Designing a minibinder against a bacterial pyrimidine/purine nucleoside phosphorylase

The target is a bacterial pyrimidine/purine nucleoside phosphorylase.

Target sequence: MSQTASPERFDQVSVLARANVYFGGGVVSHTVLFADGSKKTLGIVFPGTYSFDTKAPERMEVTAGALEVELPGAERRTYPAGTFFDVPGDAVFTIAVSGEPAQYVCSYL

Starting binder sequence: SSANAKRYAEFKRRIAEIRKPLRAFVKANGFDRVSVAEDDLEDAFVAEFYVDKDDKQFFIARLVIPKERRKR

Co-folded model of the target and the binder:
Amino acid sequence: MSQTASPERFDQVSVLARANVYFGGGVVSHTVLFADGSKKTLGIVFPGTYSFDTKAPERMEVTAGALEVELPGAERRTYPAGTFFDVPGDAVFTIAVSGEPAQYVCSYL
Amino acid sequence: SSANAKRYAEFKRRIAEIRKPLRAFVKANGFDRVSVAEDDLEDAFVAEFYVDKDDKQFFIARLVIPKERRKR
Repeated sequence: MSQTASPERFDQVSVLARANVYFGGGVVSHTVLFADGSKKTLGIVFPGTYSFDTKAPERMEVTAGALEVELPGAERRTYPAGTFFDVPGDAVFTIAVSGEPAQYVCSYL
Repeated sequence: SSANAKRYAEFKRRIAEIRKPLRAFVKANGFDRVSVAEDDLEDAFVAEFYVDKDDKQFFIARLVIPKERRKR
């Protein structure tokens, strides 16, 4: 059963004005804060290959373009816009873009 | 080529080896995570290692694995 995707618009949220800039600009995001104290990041991934450690589990929803993804114990797979993947906590995941930039919403679980 | 496939496997193995002590450093010193960028260049595989804190990155190290030359 597929899960509900994030909305196209987040209402009544705070956006931190300073962007999160990773790898000299290879990955860029903004943090969005919700009234309940939770956060998400909305980001863009430019061509390149990047890996991150996780603490808490995360959900990555692809909103534009496509991400090539390697999750723990799984074969590399492409996630186009409209799809998502979950990353376990205390793990490493890899994302890659080889063409047009991809966009995502990251939620912390 | 199979020679560059072996170099790539070495590259990934060395990334994992370097990531381990960096994770320990992150935990011991109040950083948030390790992150890595990889570049597949004409003459080498290159990885750049960072530790992150408060969505800022601090460069730690670069790994370079030279590729084998093409035969003429």

All structures and binding effects here are model predictions, and experiments might show something different.

Trial 1. Q: With the starting binder as the template, what comes of S35A in its first strand and K56R in its third? A: The pair is expected to help, and this variant becomes the template. A35 lies against target F23 and F52, as the serine did, while R56 only grazes target R18, as the lysine did. A methyl group plausibly suits those aromatic rings better than a hydroxyl does, but neither change is tested alone.

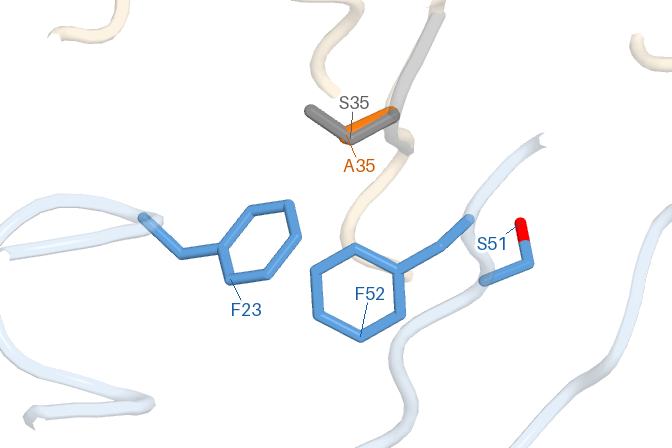
S35A beside target F23, S51 and F52, with the old side chain in gray, the new one in orange and target residues in blue. Throughout, dashed lines are the polar contacts of just the one model drawn; the discussion ignores those that don't recur across predictions.

Trial 2. Q: What happens with V34P and E38R in the first strand, plus R56W? A: The variant is a far poorer predicted binder, so the template stays. V34 made a backbone hydrogen bond with target D53, whereas P34 merely rests against it. R38 keeps the glutamate's contacts with target T49, and W56 leans on target R18. Proline has no backbone NH for strand pairing, which makes it the likeliest culprit.

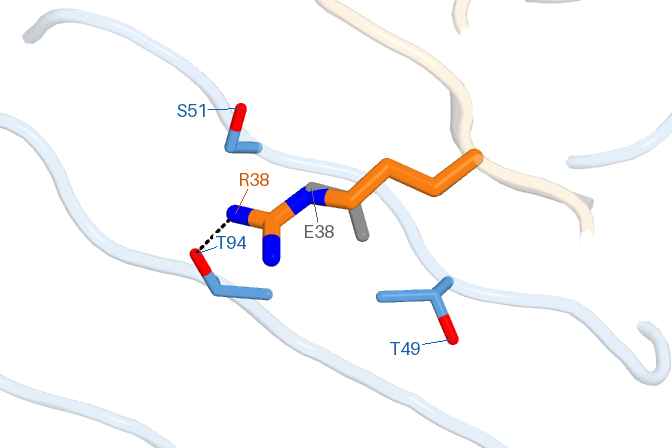
E38R with target T49, S51 and T94.

Trial 3. Q: How does R19D, in the binder's first helix, fare? A: It is expected to hurt badly and is dropped. R19 formed a hydrogen bond to target S51 and a salt bridge with target D53, and lay along target V92. The short, negative aspartate replaces none of this. The binder also repositions, losing V34's backbone bond and the contacts of R33 and A35 with target F52, so the arginine appears to anchor the wider interface.

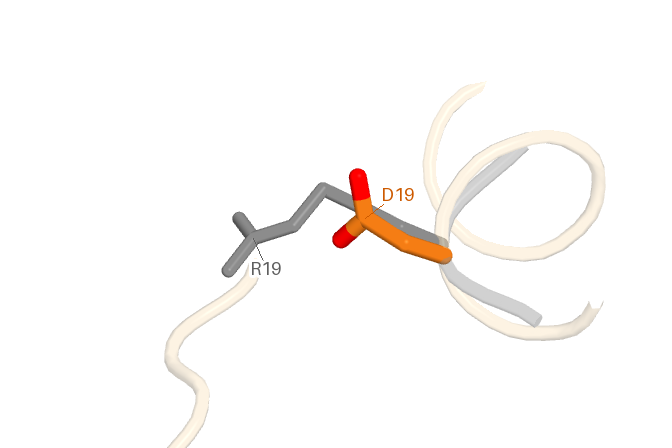
R19D with the two binders superimposed and no target residue near enough to draw.

Trial 4. Q: What does Q57D do in the binder's third strand? A: It gives a better predicted binder, which takes over as the template. Like the glutamine, D57 touches target Y22 and hydrogen-bonds to the backbone of target F23, though it no longer nestles against F23. Binder D52 now reaches target Y22 too. The shorter side chain may let this part of the sheet settle more comfortably.

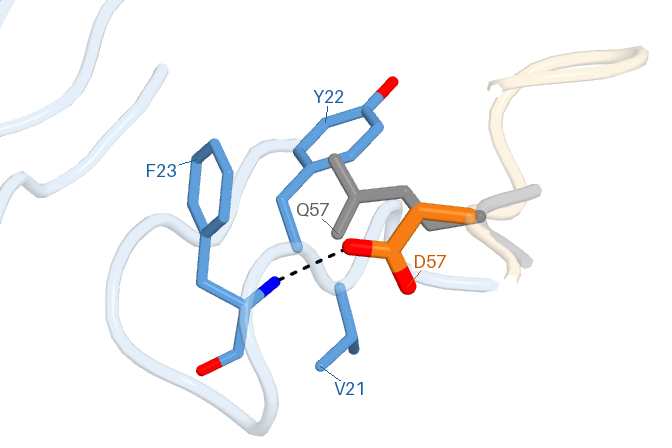
Q57D next to target V21, Y22 and F23.

Trial 5. Q: What follows from R19E and R23K, both in the first helix? A: Together they are expected to hurt greatly, and neither is kept. E19 loses all of the arginine's lasting contacts. K23 remains positive but only brushes target D53 and V92, where R23 had a salt bridge with D53. Binder A35 also leaves target F52. As in trial 3, an acid at position 19 seems ill suited to the negative target D53.

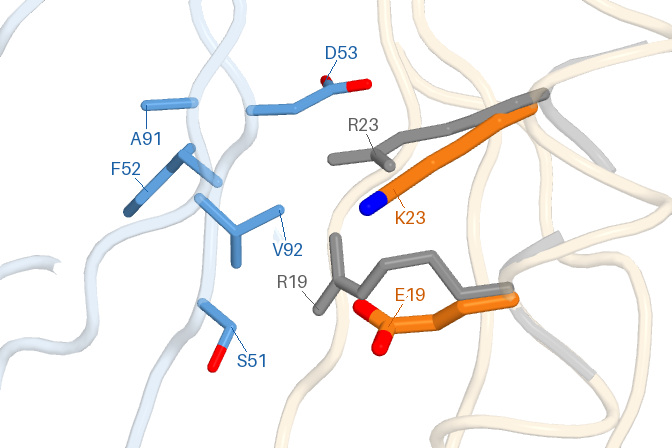
R19E and R23K with target S51, F52, D53, A91 and V92.

Trial 6. Q: And R19K, combined with V36I and A37V in the first strand? A: This is a much poorer predicted binder, and the template stands. K19 retains contact with target V92 but not the bonds to target S51 and D53. I36 keeps the backbone bond to target S51, and V37 still meets target F23 and Y50. The binder moves, bringing its Y8, F11 and K12 onto the target while its Y50 leaves target F23. Positive charge alone may be insufficient at position 19, although the larger strand residues could share the blame.

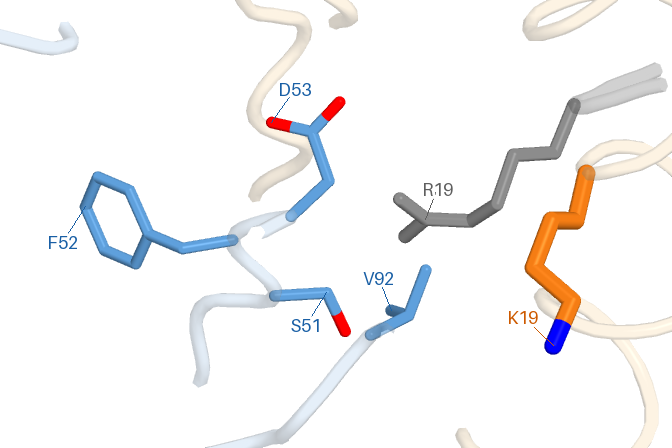
R19K with target S51, F52, D53 and V92.

Trial 7. Q: How does V36I do alongside D52I in the second strand? A: Predicted binding is about the same, so the template is retained. I36 preserves the backbone bond to target S51. I52 touches target F52 as well as the aspartate's partner, target Y22. Meanwhile, binder R33 trades its contact with target F52 for a hydrogen bond to the backbone of target D53, so gains and losses may cancel.

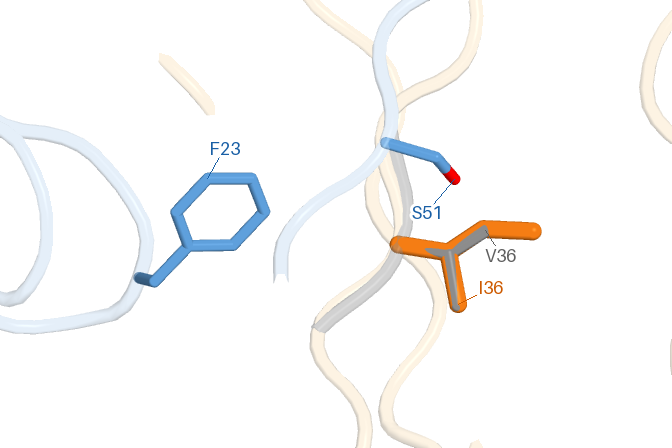
V36I near target F23 and S51.

Trial 8. Q: What about R33M and V34L, neighbours in the first strand? A: They are expected to hurt and are set aside. M33 lies against target F52 as the arginine did, and L34 keeps the backbone bond to target D53 while adding a close contact there. Binder D52, however, loses target Y22. Removing a positive charge near target D53 might be costly, but the contacts offer no clear explanation.

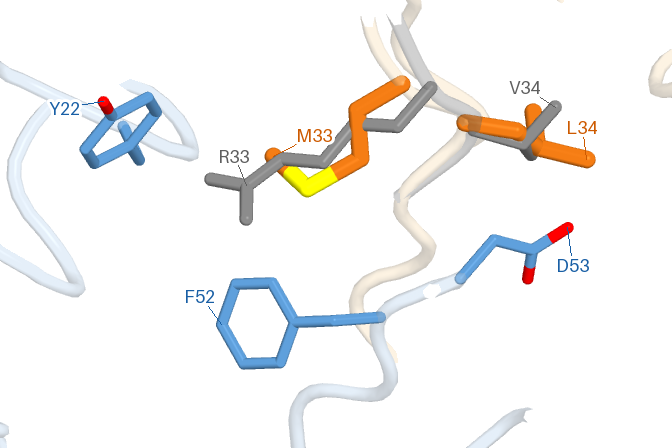
R33M and V34L with target Y22, F52 and D53.

Trial 9. Q: What is the effect of A37Q in the first strand? A: It is expected to make little difference and is not adopted. The glutamine sits against target F23 and Y50 just as the alanine did. There appears to be room for a longer, polar side chain here, without any reward for it.

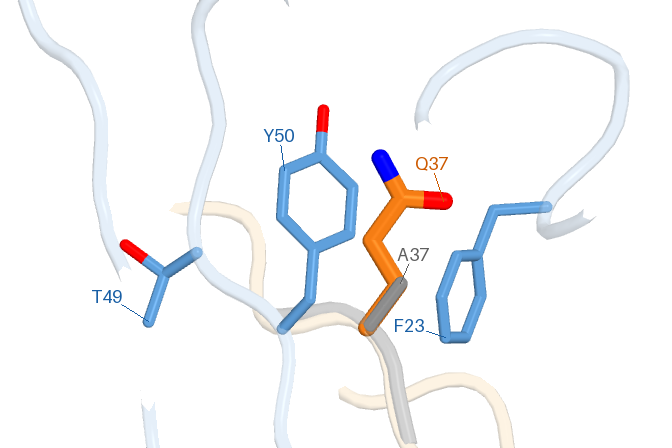
A37Q beside target F23, T49 and Y50.

Trial 10. Q: How do E38T and the loop changes E42Y and D55G turn out? A: They make a far poorer predicted binder and are discarded. The variant cannot be placed on the target reliably, so its contacts are unknown. In the template, E38 pairs with target T49, E42 has no lasting partner, and D55 touches target N20 and hydrogen-bonds to target Y22. Glycine cannot supply that side-chain bond and may loosen the loop, one possible cause among several.

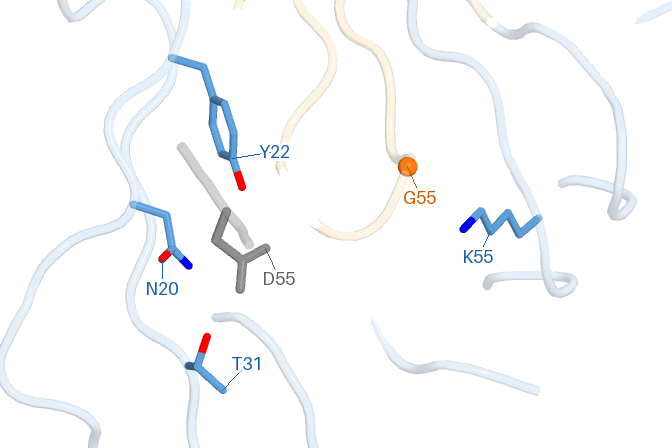
D55G overlaid on the template's position, with target N20, Y22, T31 and K55.

Trial 11. Q: What comes of K67V and K71N, near the binder's C-terminus? A: The pair is expected to hurt severely, leaving the template in place. Neither position holds a persistent target contact before or after. Yet the binder docks differently: its Y8 meets target T49, E70 and R76, while its R33, Y50 and D52 lose their aromatic partners. Local contacts do not explain this, though the loss of positive charge could matter indirectly.

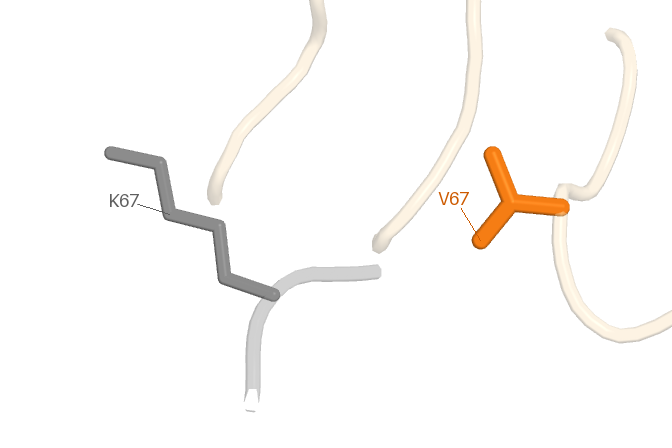
K67V with the two binders superimposed and no target residue within drawing range.

Trial 12. Q: How does F31M, in the loop before the first strand, compare? A: It is about as good a predicted binder as the template, which stays. Both side chains only skim target K55, so exchanging one hydrophobic residue for another probably matters little here.

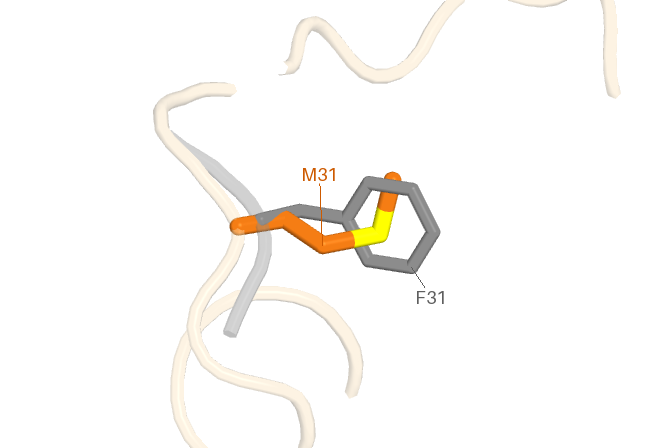
F31M, with no target residue close enough to appear.

Trial 13. Q: What happens when R23F is paired with E38R? A: The result is a much poorer predicted binder and is not kept. The new phenylalanine cannot form a salt bridge and scarcely reaches target D53. R38 keeps the backbone bond to target T49 but loses the snug contact with it. The binder reorients, bringing its Y8 to target E70 and R76 and breaking V34's backbone bond. The missing salt bridge is a plausible cause, though E38R also features in trial 2.

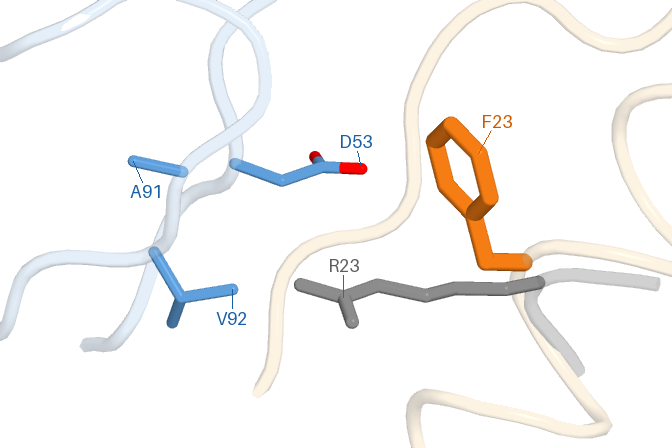
R23F with target D53, A91 and V92.

Trial 14. Q: What do R19K, R23E and F31L do together? A: They are expected to hurt a great deal and are all dropped. K19 has only glancing contact with target D53 and V92, and E23 puts a negative charge beside target D53 in place of a salt bridge. L31 remains marginal to target K55. Binder V34 loses its backbone bond and A35 loses target F52, suggesting that the helix arginines help hold the strand in place.

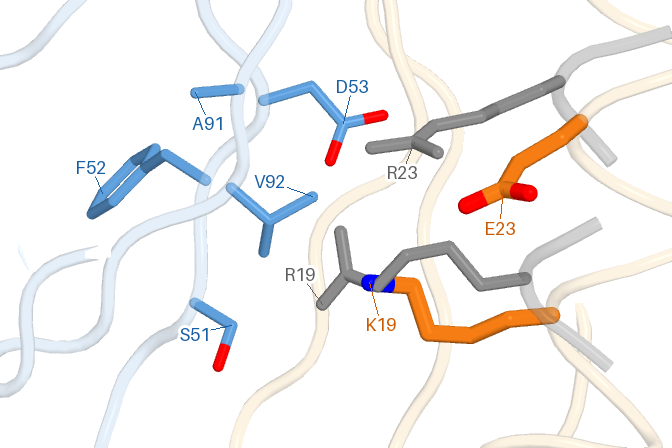
R19K and R23E with target S51, F52, D53, A91 and V92.

Trial 15. Q: How does the binder respond to V36N, E38T and D57S? A: It becomes a far poorer predicted binder, so the template is unchanged. N36 and T38 maintain the backbone bonds to target S51 and T49, but T38 no longer rests against T49. S57 still touches target Y22 while losing the bond to the backbone of target F23, and binder R19 loses its bond to target S51. Strand pairing alone does not seem to be enough.

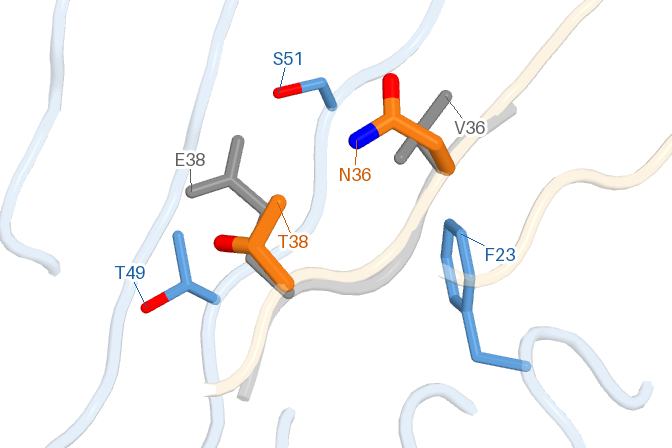
V36N and E38T near target F23, T49 and S51.

Trial 16. Q: What results from E48N, Y50M and D52I, all in the second strand? A: The combination is expected to help and becomes the new template. N48 just reaches target F23, where the glutamate had no lasting contact. M50 takes over the tyrosine's contact with target F23, and I52 spans target Y22 and F52 as binder R33 leaves F52. Binder R19 adds a bond to the backbone of target S51, and V34's backbone gains a bond to target D53. Nonpolar side chains plausibly suit this aromatic patch, but D52I brought no net gain in trial 7, and no single change can be credited.

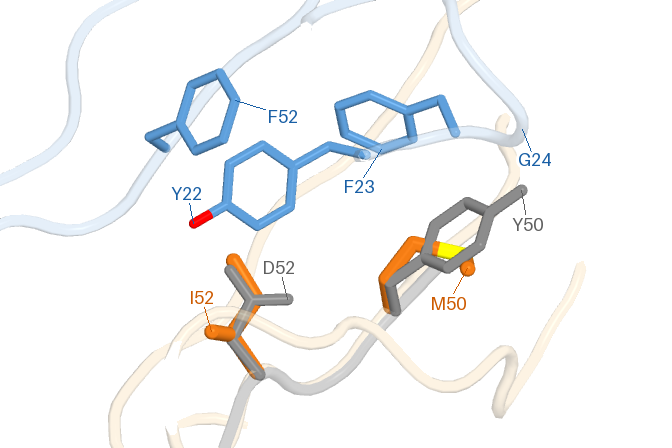
D52I and Y50M with target Y22, F23, G24 and F52.

Trial 17. Q: What about V36T, R56W and D57E? A: These are expected to hurt heavily, and none is carried forward. No trustworthy placement emerges for the variant. In the template, V36 pairs with target S51, R56 lies against target R18 despite their shared charge, and D57 engages target Y22 and F23. A longer acid might misplace the hydrogen bond from position 57, but the cause remains uncertain.

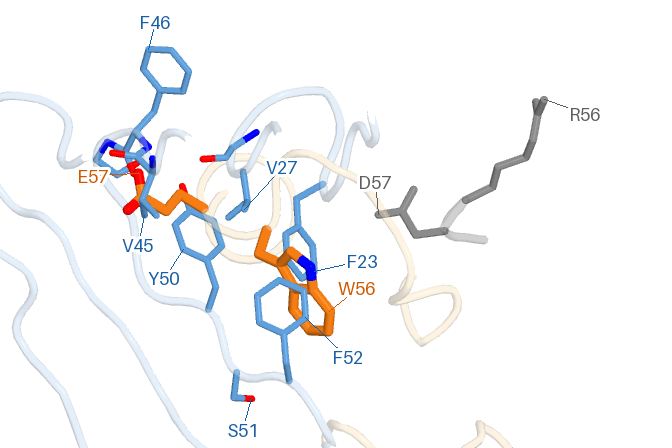
D57E and R56W overlaid on the template's position, with target residues including F23, V27, Y50 and F52.

Trial 18. Q: How do R19F, E38P and I52M fare? A: The variant is a much poorer predicted binder and is passed over. F19 keeps only target V92 among the arginine's partners. P38 touches target T49 without the backbone bond, and M52 stays on target Y22 but swaps target F52 for N20. Binder D32 and D55 lose their bonds to target K55 and Y22, respectively. New contacts, including a salt bridge from binder K27 to target D90, apparently fail to compensate.

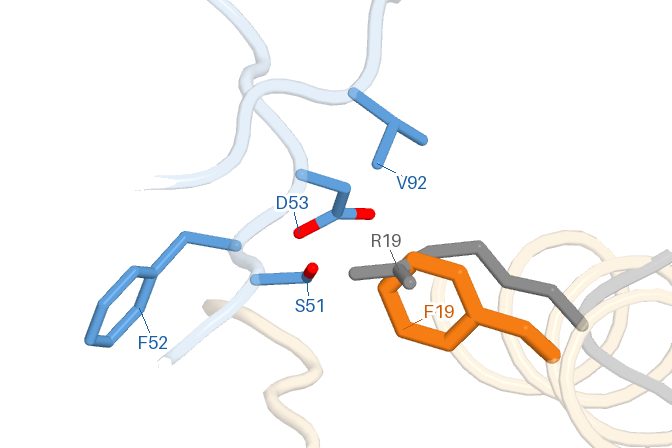
R19F with target S51, F52, D53 and V92.

Trial 19. Q: What is the outcome of R23H with A35V? A: The pair is expected to hurt considerably, and the template remains. H23 touches target D53 without the arginine's salt bridge. V35 still meets target F23 and F52, but binder I52 loses that F52 contact, perhaps through crowding. Binder R33 gains a salt bridge with target E58, while D32 loses its own with target K55. Either change could be responsible.

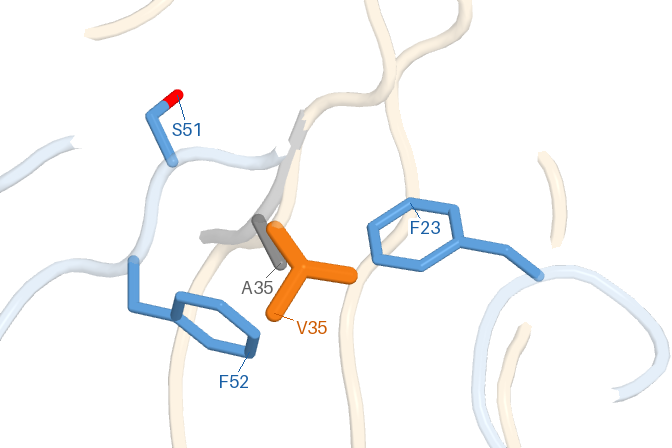
A35V beside target F23, S51 and F52.

The best design overall comes from trial 16 and carries S35A, E48N, Y50M, D52I, K56R and Q57D. It is a far better predicted binder than the starting design, and its interface is modelled with confidence.

Final binder sequence: SSANAKRYAEFKRRIAEIRKPLRAFVKANGFDRVAVAEDDLEDAFVANFMVIKDDRDFFIARLVIPKERRKR

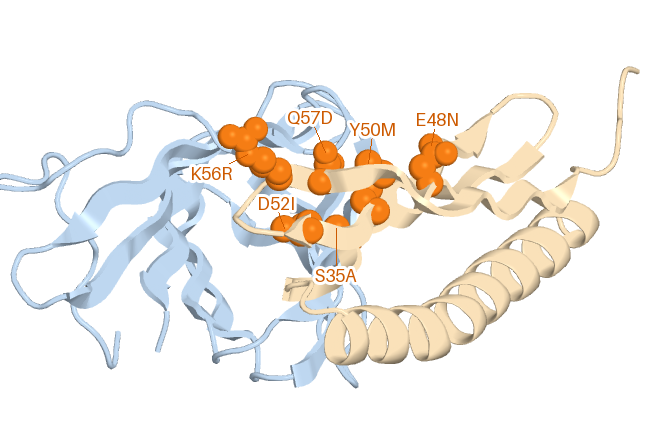
The final complex, with the target in pale blue, the binder in pale orange and side chains that differ from the start as orange spheres.

What does this target want from a binder? The predictions favor a strand whose positions 34, 36 and 38 pair through the backbone with target D53, S51 and T49, backed by arginines at binder positions 19 and 23 that form salt bridges with target D53. R19 also engages target S51 and V92. Every variant replacing either arginine is a far poorer predicted binder, though only R19D is tested alone.

Against the aromatic surface of target Y22, F23, Y50 and F52, the predictions favor a largely nonpolar binder face: alanine at 35, alanine or glutamine at 37, methionine at 50 and isoleucine at 52. At the edges, binder D55 hydrogen-bonds to target Y22, D32 pairs with target K55, and aspartate is preferred to glutamine at 57, beside the backbone of target F23.

The predictions argue against acids at binder positions 19 and 23, prolines in the pairing strand, and assuming that lysine can stand in for arginine. Even the binder's C-terminal lysines, which make no lasting contact with the target, appear best left alone.